Engineer: The target is AP-1 complex subunit gamma-1 isoform X1 from Zeugodacus cucurbitae: MDRNPQGPILTVLNKNDLLVQLVPVRRNDHLQIFMTTTNNSPTTLEEYICQAAVPRAFSLQMLSPSAMVLPPGGVITQELRVVSTSNAILRMRLRILYTVDGQLVVEQTEVTGFPDAALE

The starting antibody Fv, numbered sequentially along each chain, is: VH: EVQLVESGGGLVQPKGSLKLSCATSGFTFSDYTMHWVRQAPGKDLEWVARIRPKLLNYATYYAASVKDRITISRDDSQSMLYLEMNSLRSEDTAMYYCVRILSPEIPQALGFWGQGTTLTVSS VL: EIQMTQTTSSLSASLGDRVTISCRASQDVVDVVNWYQQQPDGAVKLLIYYASTLHSGVPSRFSGSGSGTDYSLTITNLEQEDIATYFCQQVLSTEWTFGGGTKLEIK

Structure prediction before any mutation:
């Protein structure tokens, strides 16, 4: 029996031609999450940032994004790491911010369906 | 240490012109959006203008109350921010603050404020 | 243009009290609200950004909350140094706007 460490692709935002996806990967001592943000719009997105929050039973580390400017057809990648001290089910809240022509866009969403984040 | 030092304020006649300056130090000026915020005596804080860094094409944005009379500009080589004001009116009497964003990652927060320079438009 | 309203222009409280300063936006501002403290001498500091995130170096007795159109700043265990005017600000639209301010006095 093979265990696949990569979980399903989680689509967390598909709005305004912006696609945000998470790919969780179970590691021995943490849940590794690869986030991709794809700009399918004809406009450049600037000052991109993703903020994430997890429940108190979890510890979250966010690594730096690959860029903060997202031209049409571009992709930003960002890694997150989650450690759990319990058997709680992971829920994550995301806030995604970016500007278009000086106008701030804020999108907030809750994500579920993660693999178990508990240590081994 | 981040420092923002405004200068160029003073007493001016109505319909006159003035150019405010802000000398900056302690950070890589060319990476940061910069703002001007003013406050008339006994009144609210009023956002005036911002200018974005070179990476964002030096884009400028102005409050409607000052549009067409005020120009924000920067000199990245000298780490200087400017506010040029024309056709001055009595309502332009205020303390003018030079302001830096908190960080390039948090450009929506005005993290660092100068002490301000006072402009008085006499009647 | 998005207007920010602080209906309370002045507030008196005692040392050690808990106070809440309210701010209402003319439309949903999706938590992109900041709070500033202006000292009597005119110096301005950032306290809270994104409605609830405490800026580095700000005492933990300050907190922000709210959503949609209704936001608030709470100060617990008031100290003498908290004598100041407090401004909320929205940064959602291209033209950023401040509230009218709430002056806090301690008696």

Analyst: Every structure and effect on binding here comes from computation, not experiment.

Engineer: How does phenylalanine in place of light Tyr50 fare against the starting design, our first parent?

Analyst: It is predicted to fare far worse. The CDR-L2 tyrosine rests against target Gln51 and Leu97, while the variant has no reliable pose. Only the hydroxyl is removed, so it may matter, though the contacts don't show how.

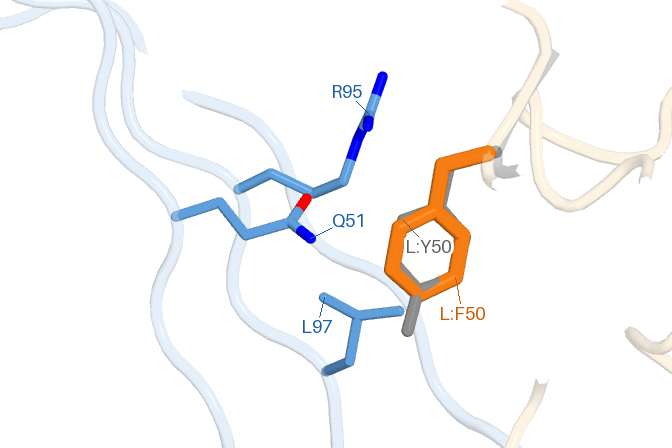
Phenylalanine in place of light Tyr50 near target Gln51, Arg95 and Leu97, with the old side chain gray, the new orange and the target blue. Each close-up shows one of several predicted models, with close polar atoms joined by dashes; only those that persist from model to model count as bonds in the text.

Engineer: Would methionine in place of light Asp31 raise or lower binding?

Analyst: Lower it sharply, the prediction says. This CDR-L1 aspartate forms a salt bridge with target Arg95. Neutral methionine cannot, which may be why no dependable pose emerges.

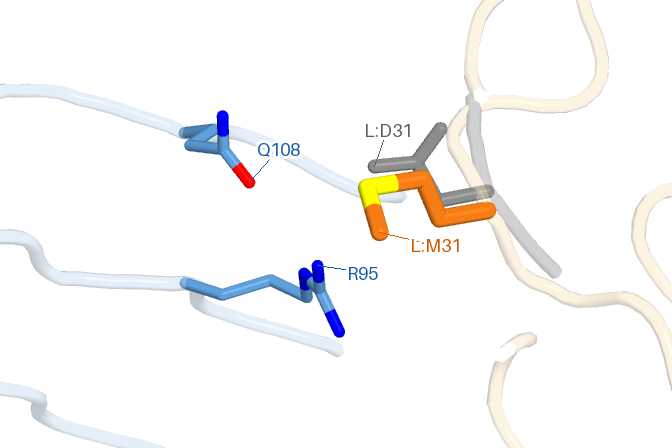
Methionine in place of light Asp31, with target Arg95 and Gln108.

Engineer: True or false: valine in place of light Ser93 would favor binding.

Analyst: False; it is predicted to disfavor binding strongly. The CDR-L3 serine only grazes target Gln103, and the variant's placement is uncertain. So light a contact doesn't explain the loss.

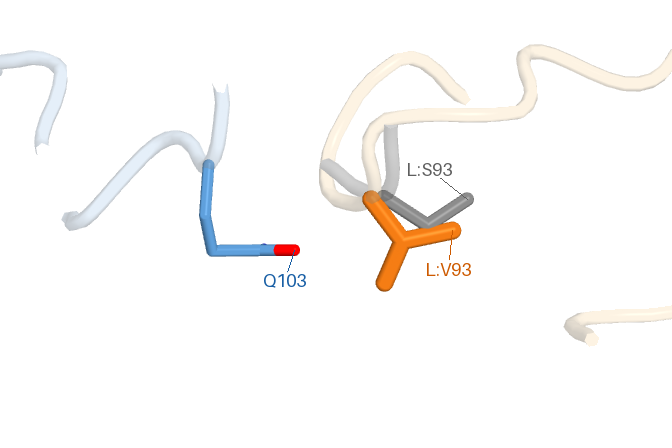
Valine in place of light Ser93, beside target Gln103.

Engineer: How does tyrosine in place of heavy Arg52, together with threonine in place of light Val91, compare with the parent?

Analyst: Far worse in the model, with no trustworthy pose. Arg52, in CDR-H2, makes salt bridges with target Glu46 and Glu47, while Val91, in CDR-L3, just brushes target Leu104. Losing the positive charge is a plausible cause, but neither mutation is tested alone.

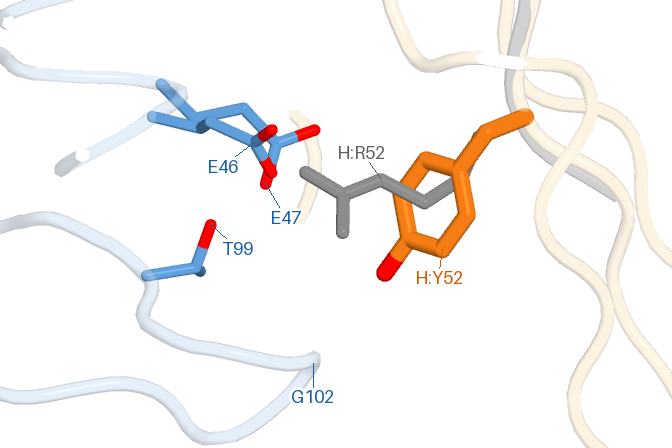
Tyrosine in place of heavy Arg52, laid onto the parent's pose, with target Glu46, Glu47, Thr99 and Gly102.

Engineer: Should threonine in place of light Ser93 raise or lower binding?

Analyst: Lower it, by prediction, though less drastically than valine. Serine's faint contact with target Gln103 again gives way to an uncertain pose. Threonine keeps a hydroxyl, so its added bulk may be the trouble.

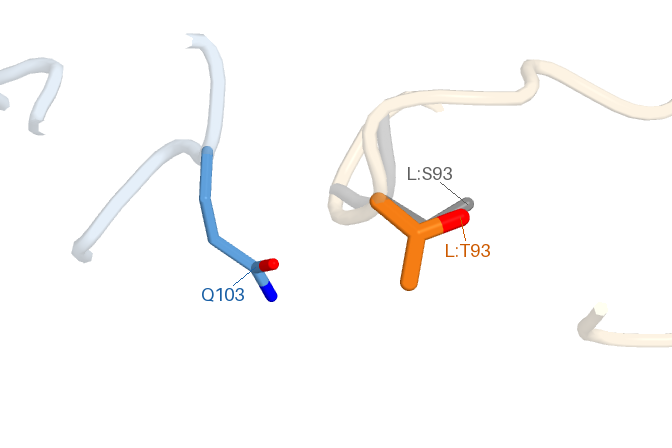
Threonine in place of light Ser93, beside target Gln103.

Engineer: True or false: threonine in place of light Asp31 would favor binding.

Analyst: False; predicted binding falls steeply, and no pose is convincing. Threonine is polar but cannot replace the salt bridge to target Arg95. Taken with methionine, this suggests the negative charge matters.

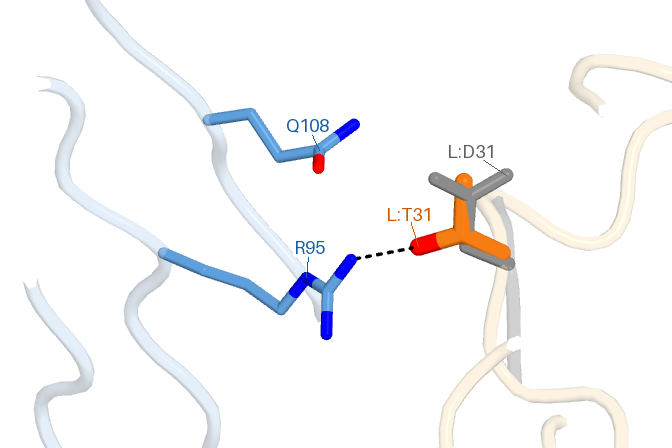
Threonine in place of light Asp31, with target Arg95 and Gln108.

Engineer: How does asparagine in place of heavy Leu56 fare?

Analyst: Much worse, as modelled. The CDR-H2 leucine lies against target Glu46 and Glu47, whereas the variant cannot be placed with confidence. Glutamates have nonpolar stems, which a polar amide may cover poorly.

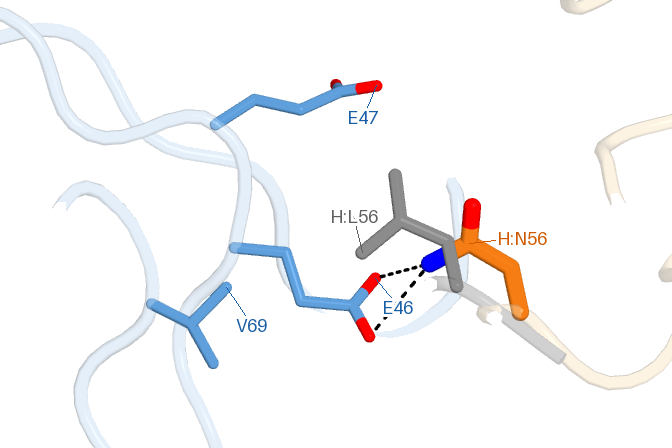
Asparagine in place of heavy Leu56, with target Glu46, Glu47 and Val69.

Engineer: Would valine in place of heavy Glu105 raise or lower binding?

Analyst: It is expected to lower it. This CDR-H3 glutamate skims target Ile49 and Met68, and the valine variant finds no reliable pose. Those nonpolar neighbors might seem to suit valine, so the contacts leave this unexplained.

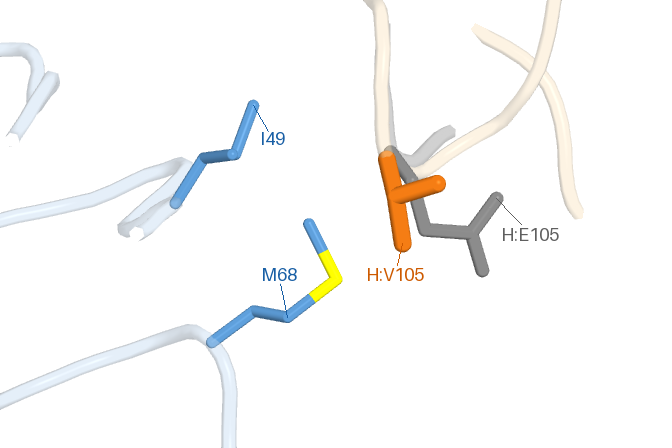
Valine in place of heavy Glu105, near target Ile49 and Met68.

Engineer: True or false: threonine in place of heavy Leu56 would favor binding.

Analyst: False; the predicted loss is large. Leucine's packing against target Glu46 and Glu47 gives way to a doubtful pose. Like asparagine, threonine is smaller and more polar, and either property could be responsible. The starting design remains the parent.

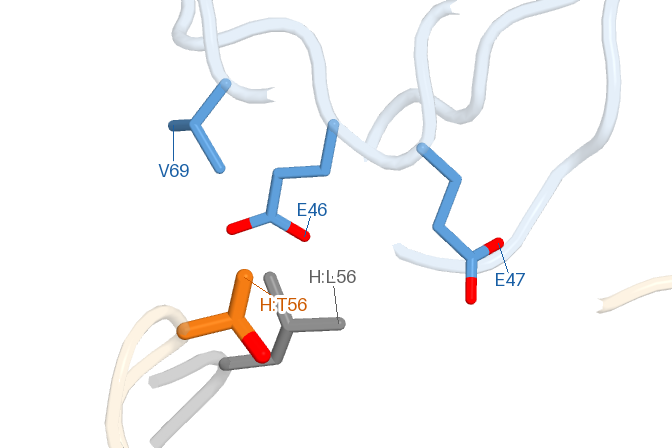
Threonine in place of heavy Leu56, with target Glu46, Glu47 and Val69.

Engineer: How does histidine in place of heavy Gln108 fare?

Analyst: It is predicted to fare better, and becomes the parent. Both residues sit against target Leu104 from CDR-H3. Neighboring heavy Pro107 gains contact with target Ile49, although light Leu92 loses its backbone hydrogen bond to target Gln103. The flat ring may settle the loop more snugly.

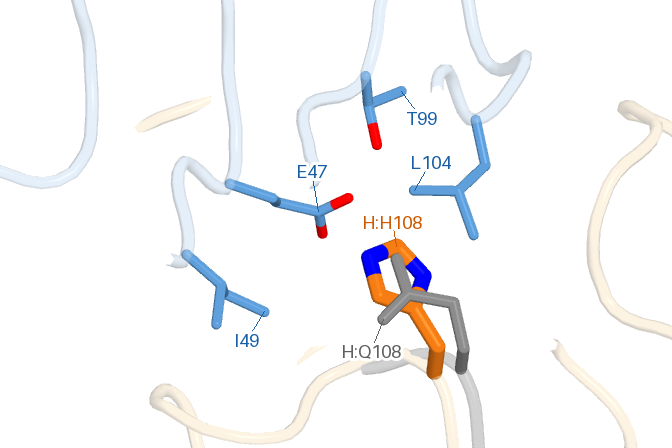
Histidine in place of heavy Gln108, with target Glu47, Ile49, Thr99 and Leu104.

Engineer: Relative to that parent, would valine in place of heavy Leu56 raise or lower binding?

Analyst: Raise it, the model says, so this mutation is kept too. Valine still meets target Glu46 but lets go of Glu47, while heavy Leu55 now reaches target Val69. Valine is nearly threonine's shape, which points to polarity as the earlier problem, although the parent has changed since that round.

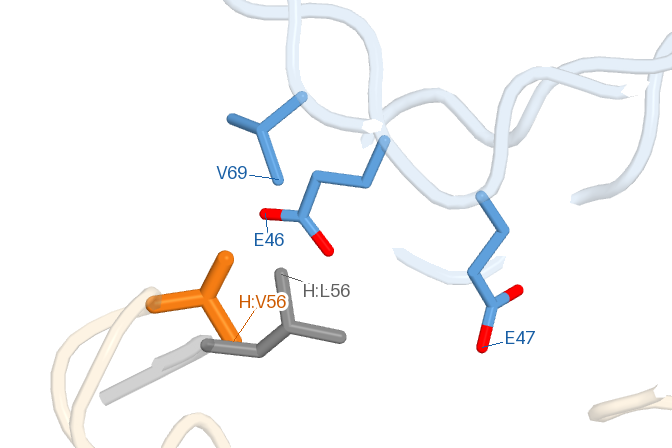
Valine in place of heavy Leu56, with target Glu46, Glu47 and Val69.

Engineer: True or false: histidine in place of heavy Arg50 would favor binding.

Analyst: False; it is expected to disfavor binding. In this parent, the CDR-H2 arginine hydrogen-bonds to the backbone of target Gly102. Histidine, probably too short, makes no lasting target contact. Light Leu92 also loses its backbone pairing with target Leu104, and light Thr94 its packing against Gly102.

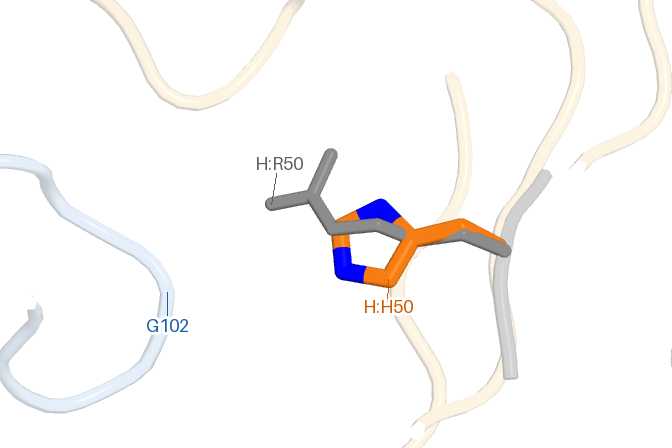
Histidine in place of heavy Arg50, near target Gly102.

Engineer: How does leucine in place of light Ser93 compare with the parent?

Analyst: Worse, by prediction. Serine hardly meets target Gly102 and Gln103, whereas leucine presses against Gln103, so more contact is no guarantee of improvement. Every replacement tried here is bulkier, suggesting that the loop prefers a small residue.

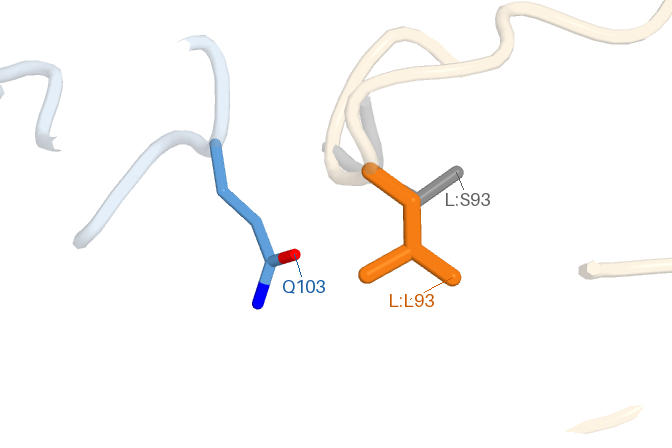
Leucine in place of light Ser93, beside target Gln103.

Engineer: Would lysine in place of heavy Thr33, together with valine in place of light Thr94, raise or lower binding?

Analyst: The pair is predicted to raise it, and both are kept. In CDR-H1, Thr33 scarcely reaches target Glu47, while lysine forms a salt bridge with it. In CDR-L3, valine gives up threonine's hydrogen bond to the target Gly102 backbone, but keeps the packing there and extends it to Gln103. Either mutation, or both, could account for the gain.

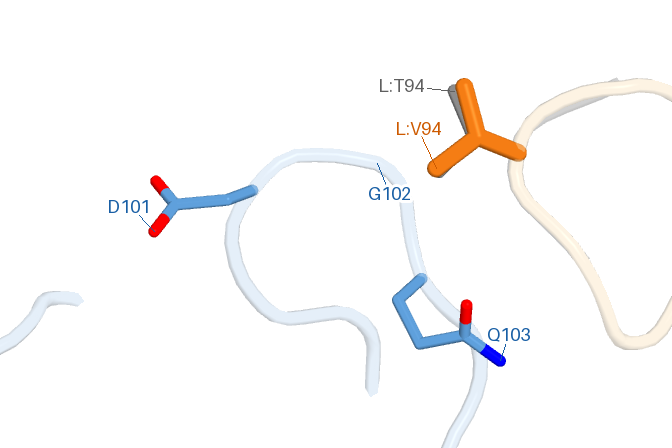
Valine in place of light Thr94, with target Asp101, Gly102 and Gln103.

Engineer: Which design comes out best overall?

Analyst: The one carrying heavy Lys33, Val56 and His108 with light Val94. It is predicted to bind far better than the start, with a confidently modelled interface: VH: EVQLVESGGGLVQPKGSLKLSCATSGFTFSDYKMHWVRQAPGKDLEWVARIRPKLVNYATYYAASVKDRITISRDDSQSMLYLEMNSLRSEDTAMYYCVRILSPEIPHALGFWGQGTTLTVSS VL: EIQMTQTTSSLSASLGDRVTISCRASQDVVDVVNWYQQQPDGAVKLLIYYASTLHSGVPSRFSGSGSGTDYSLTITNLEQEDIATYFCQQVLSVEWTFGGGTKLEIK

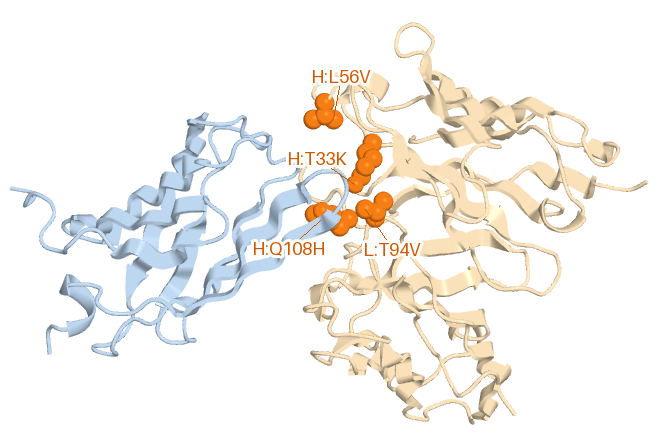
The final complex, with the target pale blue, the binder pale orange and side chains that differ from the start as orange spheres.

Engineer: What does this target want from a binder?

Analyst: The predictions favor positive charge facing target Glu46 and Glu47. Heavy Arg52 pairs with both, while heavy Lys33 pairs with Glu47 and heavy His108 hydrogen-bonds to it. Around these they favor nonpolar packing, with heavy Leu55 and Val56 at target Val69 and heavy Pro107 at target Ile49.

The backbone of target Gly102 takes hydrogen bonds from long side chains, heavy Arg50 and Tyr61, with light Val94 packed alongside. Light Leu92 bonds through its backbone to target Gln103 and Leu104. Light Val32, light Leu92 and heavy His108 cover Leu104, while light Val30 and Tyr50 cover target Val106 and Leu97, respectively.

The predictions also favor keeping heavy Glu105 and light Asp31, although the latter's salt bridge to target Arg95 is not among the final contacts. They argue against polar residues at heavy 56, histidine at heavy 50, extra bulk at light 93 and removing the hydroxyl of light Tyr50.